Student: Which surface does this minibinder cover on its target, a LysR substrate-binding domain-containing protein from Streptosporangiaceae?

Target: MPSFVTALGDRRFDLALAYLPFGDQAAWDVVDARADRVVQVLTSAYAAPDGPRPPLPDRPRLILGWHPTGRWHTPEEVSAAALELAFSGDDAVLGVTRPWGDRPA

Starting binder: MINSAFALISKDGALIPFRSASSDGYRIAIYKDGKITLLNKYDSKDDLIDFYLIVEDAIKRLQAQ

Here is the predicted structure of the unmutated complex.
């Protein structure tokens, strides 16, 4: 049971913007159950052909690539992109995920 | 350092679970009425400023619907 569930009580929310790289499926499932709109923010590994399956297959996904200039995106850039997907319902890749060798450190 | 975070947002506020990779659980911040309050009194507000602005924008968009 994820540790934040008690703090939620019986509340539902209009929107969830979630980045849970260390969360297990139970954490993702709690988020999915408690919000009308959910955006799952996922690492660039989810863009790989043999990469992991998204934890919430029916929810919009934002795959974090890197900025074309060779840097990681700021939290503000990521959050703004995620918010846009929450209302559009589309999936997106932020930035670029190929070639893999150009991924910043 | 915070390595996981999400915001659960409604028209009147937000609940923001967050954690570092080295911690064994989530800590909770609450946004309401323009203020962030930490539920765990041992926690720092150091990395929550970025969520403040996005949470405000999300609430405004929800209220405009």
């Amino acid at each position: 049971m994820p540790s934040f569930v008690t703090a939620l009580g019986d509340r539902r929310f209009d929107l969830a913007l979630a980045y849970l790289p260390f969360g297990d499926q139970a954490a993702w499932d709690v988020v999915d159950a408690r919000a009308d709109r959910v955006v799952q923010v996922l690492t660039s590994a989810y863009a790989a052909p043999d990469g992991p399956r998204p934890p919430l297959p029916d929810r919009p996904r934002l795959i974090l690539g890197w900025h074309p200039t060779g840097r990681w995106h700021t939290p503000e850039e990521v959050s703004a992109a995620a918010l846009e997907l929450a209302f559009s319902g589309d999936d997106a890749v932020l930035g670029v995920t190929r070639p893999w060798g150009d991924r910043p450190a | 350092m915070i390595n996981s975070a999400f915001a659960l947002i409604s028209k009147d506020g937000a609940l923001i679970p967050f954690r570092s990779a080295s911690s064994d659980g989530y800590r909770i911040a609450i946004y309401k009425d323009g203020k962030i309050t930490l539920l765990n009194k041992y926690d720092s507000k150091d990395d929550l400023i970025d969520f403040y602005l996005i949470v405000e924008d999300a609430i405004k968009r929800l209220q405009a619907q």

Tutor: The binder's first strand pairs with the target strand running from Asp14 to Tyr19, beside target Phe4, Leu8 and Phe13. Its helix lies against target Pro75, Ser79, Leu83 and Phe87. All structures and outcomes here are computed, and none is an experimental measurement. Each design alters the best binder so far, called the reference, and is compared with it.

Student: Take Ala7→Met + Ile28→Leu. Binder Ala7 makes a backbone hydrogen bond with target Leu17, and binder Ile28 touches target Phe4 and Ala7.

Tutor: The pair is predicted to be tolerated, leaving the reference unchanged. Met7 keeps the bond and adds side-chain contact with target Leu17, while Leu28 has no steady partner. Gain and loss may cancel.

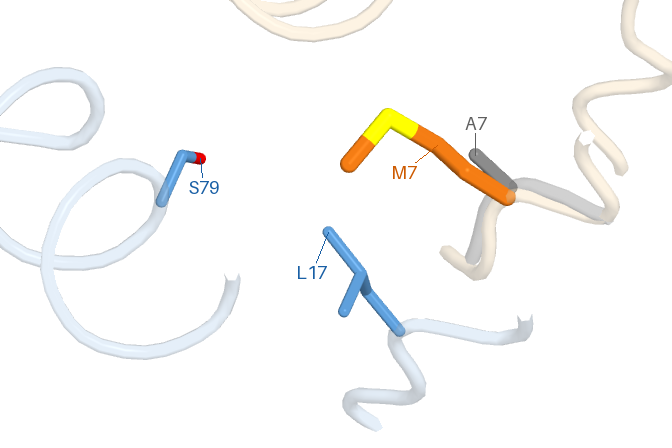
Ala7→Met near target Leu17 and Ser79, with the old side chain gray, the new one orange and target residues blue. Dashes in these pictures mark polar contacts in a single prediction; the description keeps to bonds found in a majority of the models.

Student: What about Ala7→Tyr + Leu8→Val + Ile9→Met? Binder Ala7 pairs with target Leu17, and binder Leu8 meets target Leu8 and Phe13. Binder Ile9 bonds to the backbone of target Asp14 and Leu15 and rests against the latter.

Tutor: This is predicted to be damaging. The binder has no reliable placement, perhaps because reshaping three consecutive side chains disturbs the strand's fit.

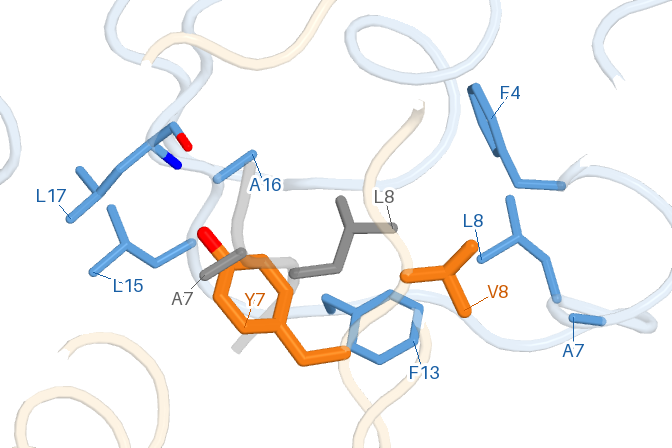
Leu8→Val and Ala7→Tyr overlaid on the reference, near target Leu8, Phe13 and Leu17.

Student: And Ile9→Glu alone, at that contact with target Asp14 and Leu15?

Tutor: It is predicted to be severely damaging, with no dependable binding geometry. A carboxylate probably suits neither the greasy target Leu15 nor the negative charge of target Asp14.

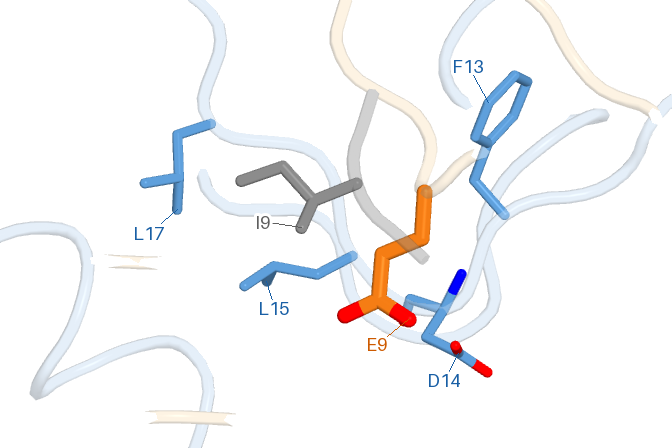
Ile9→Glu overlaid on the reference, near target Asp14, Leu15 and Leu17.

Student: Consider Leu8→Glu + Gln65→Glu. Binder Leu8 lies against target Leu8 and Phe13, while binder Gln65 only grazes target Arg37 and Phe87.

Tutor: Heavy damage is predicted, and the binder's position becomes uncertain. Burying a charge at position 8 is the likelier cause, although the substitutions are not separated.

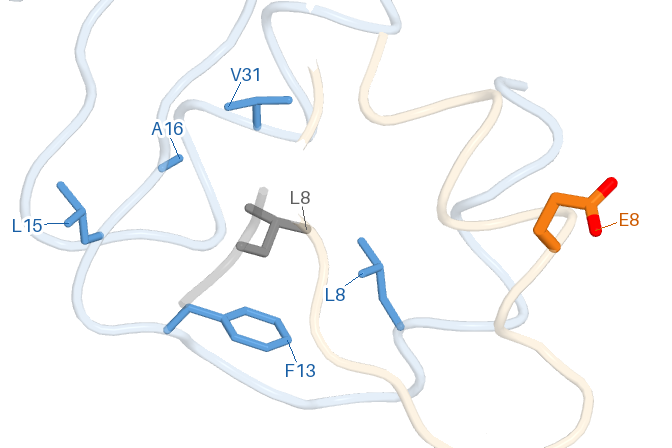
Leu8→Glu overlaid on the reference, near target Leu8, Phe13 and Val31.

Student: What does Leu8→Phe do against the same target Leu8 and Phe13?

Tutor: It is predicted to be advantageous and becomes the reference. Phe8 keeps both partners and also reaches target Phe4 and Val31. The larger ring seems to fill this hydrophobic patch more fully, although the binder's backbone bonds to target Asp14 are lost.

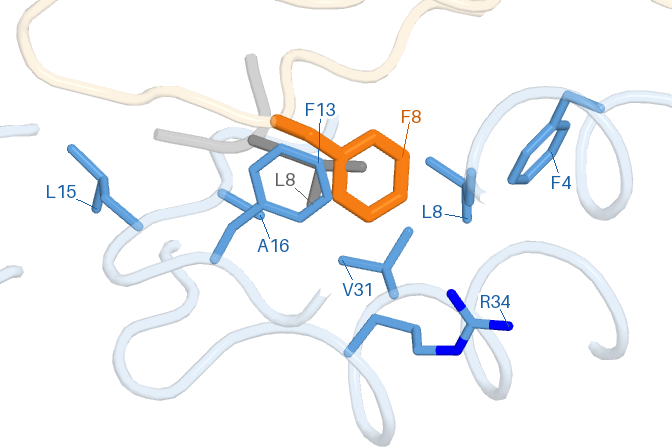
Leu8→Phe among target Phe4, Leu8, Phe13 and Val31.

Student: Then Phe8→Tyr + Arg61→Asn? Binder Phe8 occupies that patch, and binder Arg61 leans on target Ala80 and Leu83.

Tutor: The combination is predicted to be very damaging, and no convincing complex emerges. Tyrosine may bury a hydroxyl without a partner, and asparagine may be too short to reach the target helix. Either could be responsible.

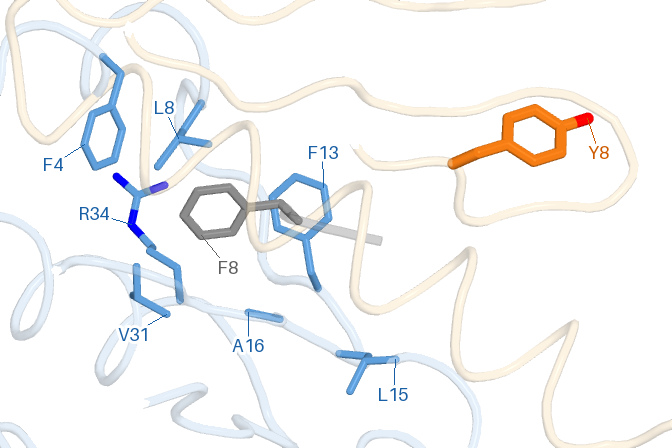
Phe8→Tyr overlaid on the reference, near target Phe4, Leu8, Phe13 and Val31.

Student: How about Phe6→Leu + Ile9→Gln + Gln65→Leu? Binder Phe6 touches target Phe4, Ala18, Ala27, Trp28 and Val31. Binder Ile9 contacts target Leu15 and Leu17, and binder Gln65 brushes target Phe87.

Tutor: These are predicted to be strongly damaging, leaving the binding arrangement unresolved. Shrinking the well-surrounded ring and making position 9 polar could both cost hydrophobic contact.

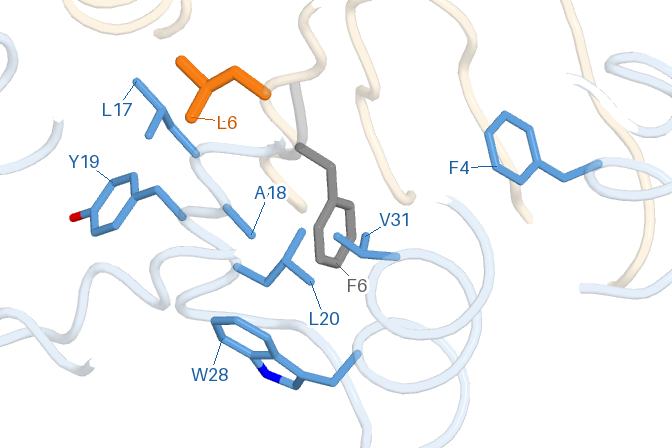
Phe6→Leu near target Phe4, Ala18, Trp28 and Val31.

Student: What of Phe8→Leu + Asp50→Tyr? Binder Phe8 contacts target Phe4, Leu8, Phe13 and Val31, while binder Asp50 hardly reaches target Pro75.

Tutor: Together they are predicted to be advantageous, giving a new reference. Leu8 returns to target Leu8 and Phe13. Tyr50 rests on target Pro75 and hydrogen-bonds to the backbone of target His73. Only Tyr50 now differs from the start, so it accounts for the gain over that design. It probably helps by covering the proline and removing a negative charge near target Glu76.

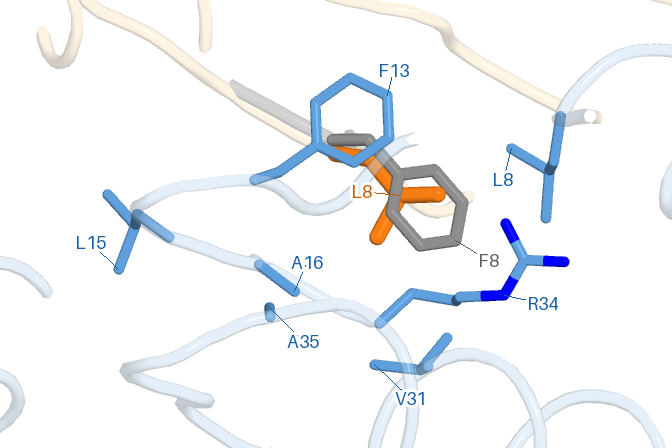
Phe8→Leu near target Leu8, Phe13 and Val31.

Student: Next is Ile9→Tyr + Lys11→Tyr + Tyr26→Leu. Binder Ile9 contacts target Asp14, Leu15 and Leu17, and binder Lys11 skims target Asp14. Binder Tyr26 touches target Phe4, Leu20, Asp24 and Ala27, with hydrogen bonds to target Ser3 and Asp24.

Tutor: The set is predicted to be damaging. The binder shifts, both new tyrosines make only glancing contact, and Leu26 retains just target Phe4. Lost backbone bonds at binder positions 5 and 9 suggest that the strand pairing is disrupted.

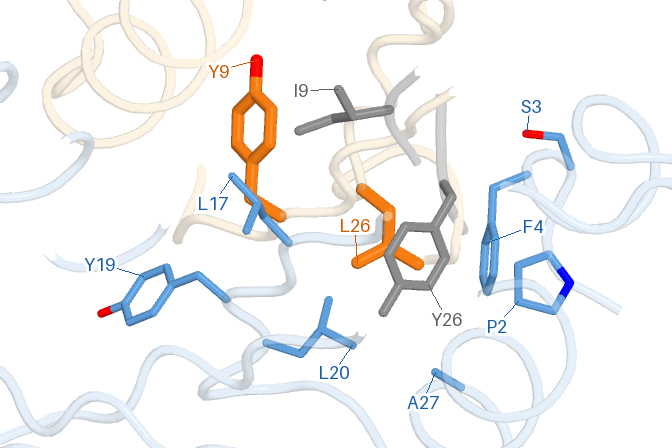
Tyr26→Leu and Ile9→Tyr near target Phe4, Leu17, Tyr19 and Leu20.

Student: And Leu15→Ile + Ala58→Gly? Binder Leu15 touches target Leu8, and the backbone of binder Ala58 bonds to target Ser79.

Tutor: Here the prediction is a damaging effect. Ile15 reaches target Leu8 and Phe13, but Gly58 scarcely meets target Leu83 and Phe87, and binder Tyr50 loses its hydrogen bond. Glycine may loosen the helix, though its effect is not isolated.

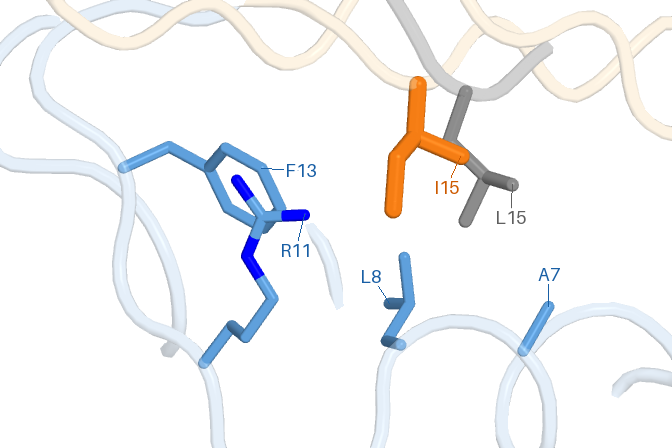
Leu15→Ile near target Leu8 and Phe13.

Student: What happens with Ala5→Tyr, where the binder pairs backbone to backbone with target Tyr19?

Tutor: It is predicted to be tolerated, and the reference stays. Tyr5 keeps the bond and leans on target Tyr19, but that extra contact apparently adds little.

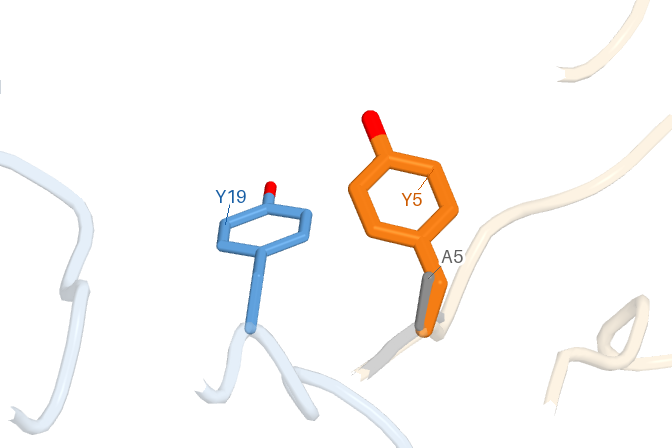
Ala5→Tyr beside target Tyr19.

Student: Take Ala7→Leu + Pro17→Val + Leu53→Lys. Binder Ala7 pairs with target Leu17, binder Pro17 touches target Phe4, and binder Leu53 touches target Pro75.

Tutor: This design is predicted to be advantageous, so all three carry forward. Leu7 and Val17 keep the earlier contacts, while Lys53 has no steady partner. Elsewhere, binder Phe6 gains target Leu8 and binder Lys11 bonds to target Asp14. Valine may suit the binder's second strand better than proline, but no single substitution can be credited.

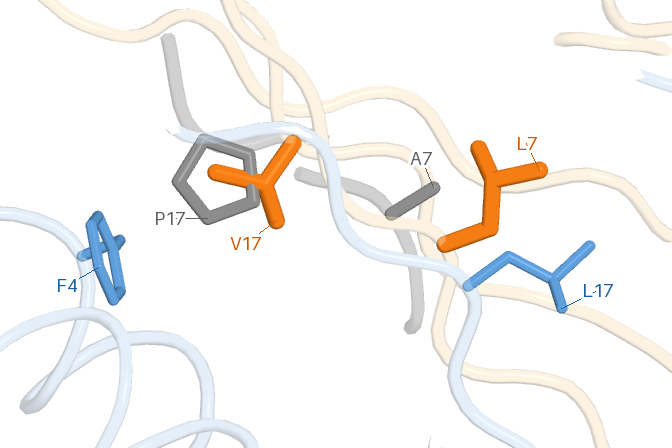
Ala7→Leu and Pro17→Val near target Phe4 and Leu17.

Student: How does Ala5→Leu + Leu8→Lys + Arg19→Asn fare? Binder Ala5 pairs with target Tyr19, binder Leu8 contacts target Leu8, Phe13 and Ala16, and binder Arg19 grazes target Phe22.

Tutor: It is predicted to be highly damaging. The binder docks differently, with Leu5 on target Phe87, Asn19 pairing with target Tyr19, and Lys8 just brushing target Asp14. Plausibly, the hydrophobic patch cannot accommodate lysine's charge.

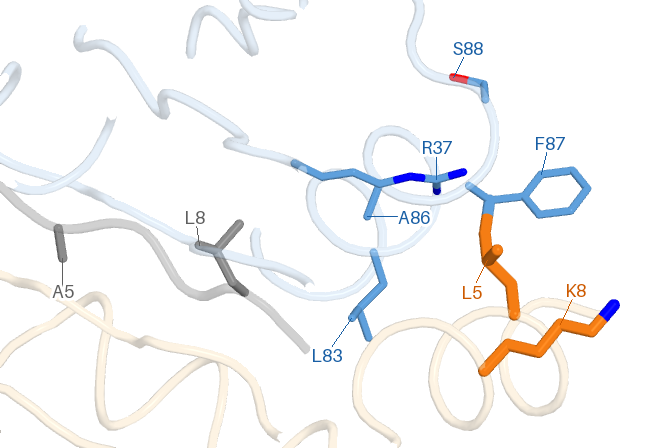
Ala5→Leu and Leu8→Lys with the earlier binder overlaid, near target Arg37, Leu83 and Phe87.

Student: What about Ala5→Tyr on the current reference, again at the backbone bond with target Tyr19?

Tutor: Once more it is predicted to be tolerated and is not kept. The bond persists and the ring meets target Tyr19, suggesting that the backbone matters more here than the side chain.

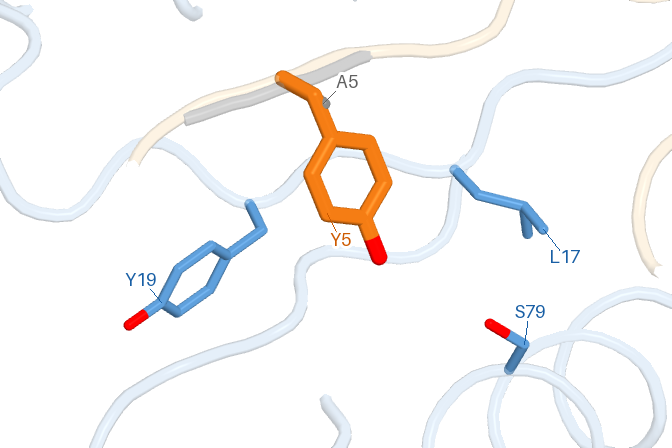
Ala5→Tyr with target Leu17, Tyr19 and Ser79.

Student: And Tyr26→Trp + Ala58→Leu? Binder Tyr26 rests on target Phe4 and Leu20, while binder Ala58 lightly touches target Leu15 and Leu83.

Tutor: The two are predicted to be damaging. Trp26 adds target Ala27 and Leu58 meets target Leu15 and Ser79, yet binder Phe6 loses target Leu8 and binder Ile54 loses target Leu17. The added bulk may displace neighboring contacts.

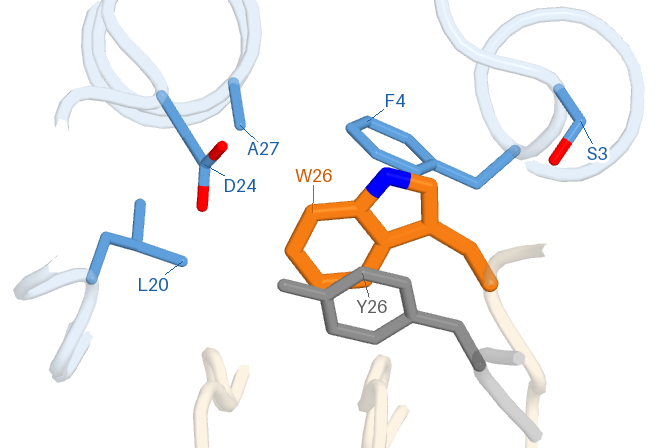
Tyr26→Trp near target Phe4, Leu20 and Ala27.

Student: Consider Ser10→Tyr + Val17→Met + Arg19→Asn. Binder Ser10 skims target Arg11, Phe13 and Asp14, binder Val17 touches target Phe4, and binder Arg19 grazes target Phe22.

Tutor: A large damaging effect is predicted. Tyr10 bonds to target Arg11 and touches target Phe13, Met17 reaches target Phe4 and Leu8, and Asn19 has no steady partner. Binder Asn3, Phe6 and Tyr26 each lose contact with a target residue, but the contacts do not readily explain so large a drop.

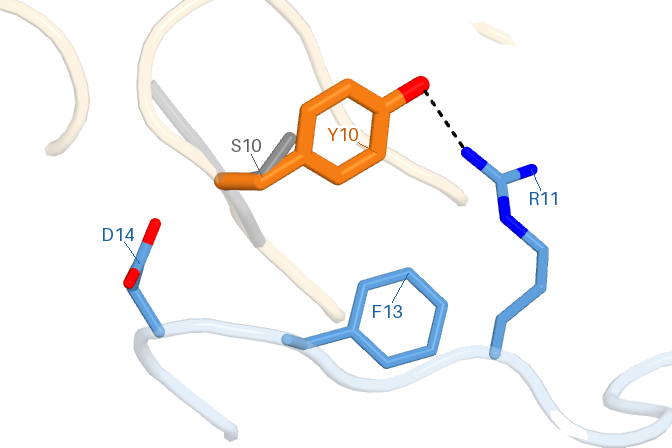
Ser10→Tyr near target Arg11, Phe13 and Asp14.

Student: What about Ile36→Leu + Asp46→Lys, where neither binder residue steadily touches the target?

Tutor: They are predicted to be advantageous and enter the reference. Neither new residue makes steady contact, though binder Tyr50 now bonds to the backbone of target Pro75 and touches target Ser79. The effect is presumably indirect, and its cause is unclear.

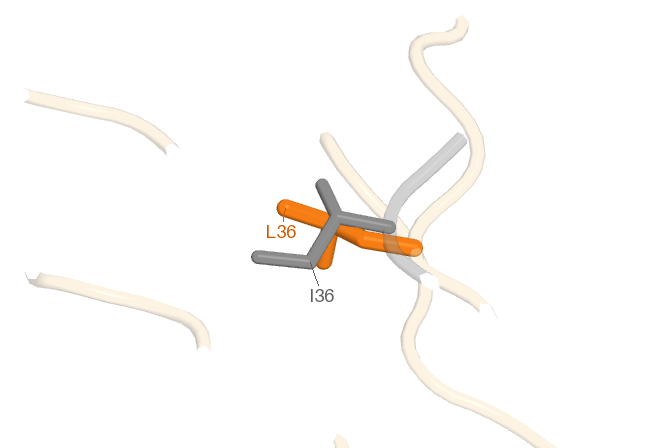
Ile36→Leu, with no target residue close enough to be drawn.

Student: Which design is best overall?

Tutor: That one, carrying Ala7→Leu + Pro17→Val + Ile36→Leu + Asp46→Lys + Asp50→Tyr + Leu53→Lys. It is predicted to be far better than the start, with a confidently modelled interface.

Final binder: MINSAFLLISKDGALIVFRSASSDGYRIAIYKDGKLTLLNKYDSKKDLIYFYKIVEDAIKRLQAQ

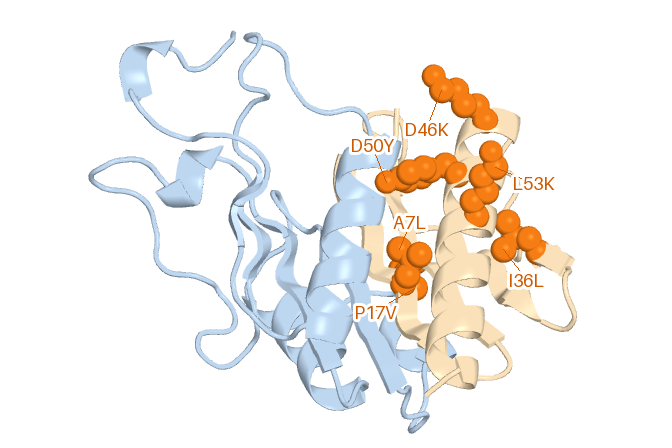
The final complex, with the target pale blue, the binder pale orange and side chains that differ from the start as orange spheres.

Student: So what does this target want from a binder?

Tutor: The predictions favor a strand paired through binder positions 5, 7 and 9 with target Tyr19, Leu17, Leu15 and Asp14. Its side chains should be hydrophobic where they meet the target: phenylalanine at 6 and leucine or phenylalanine at 8 for the patch around target Phe4, Leu8, Phe13 and Val31, and isoleucine at 9 against target Leu15. Binder Leu15, Val17 and Tyr26 help cover that patch, while positions 5 and 7 allow larger residues.

On the binder's helix, they favor tyrosine over aspartate at 50, beside target Pro75 and Glu76. The best design also keeps Ala58 against target Leu83 and Arg61 in a salt bridge with target Glu84.

They disfavor glutamate at binder position 9 most directly. Designs with charged or polar residues at 8, or with replacements at 6, 26, 58 or 61, also fare worse, although always alongside other substitutions. Avoid adding bulk merely to touch more of the target, since extra contacts often bring no predicted gain.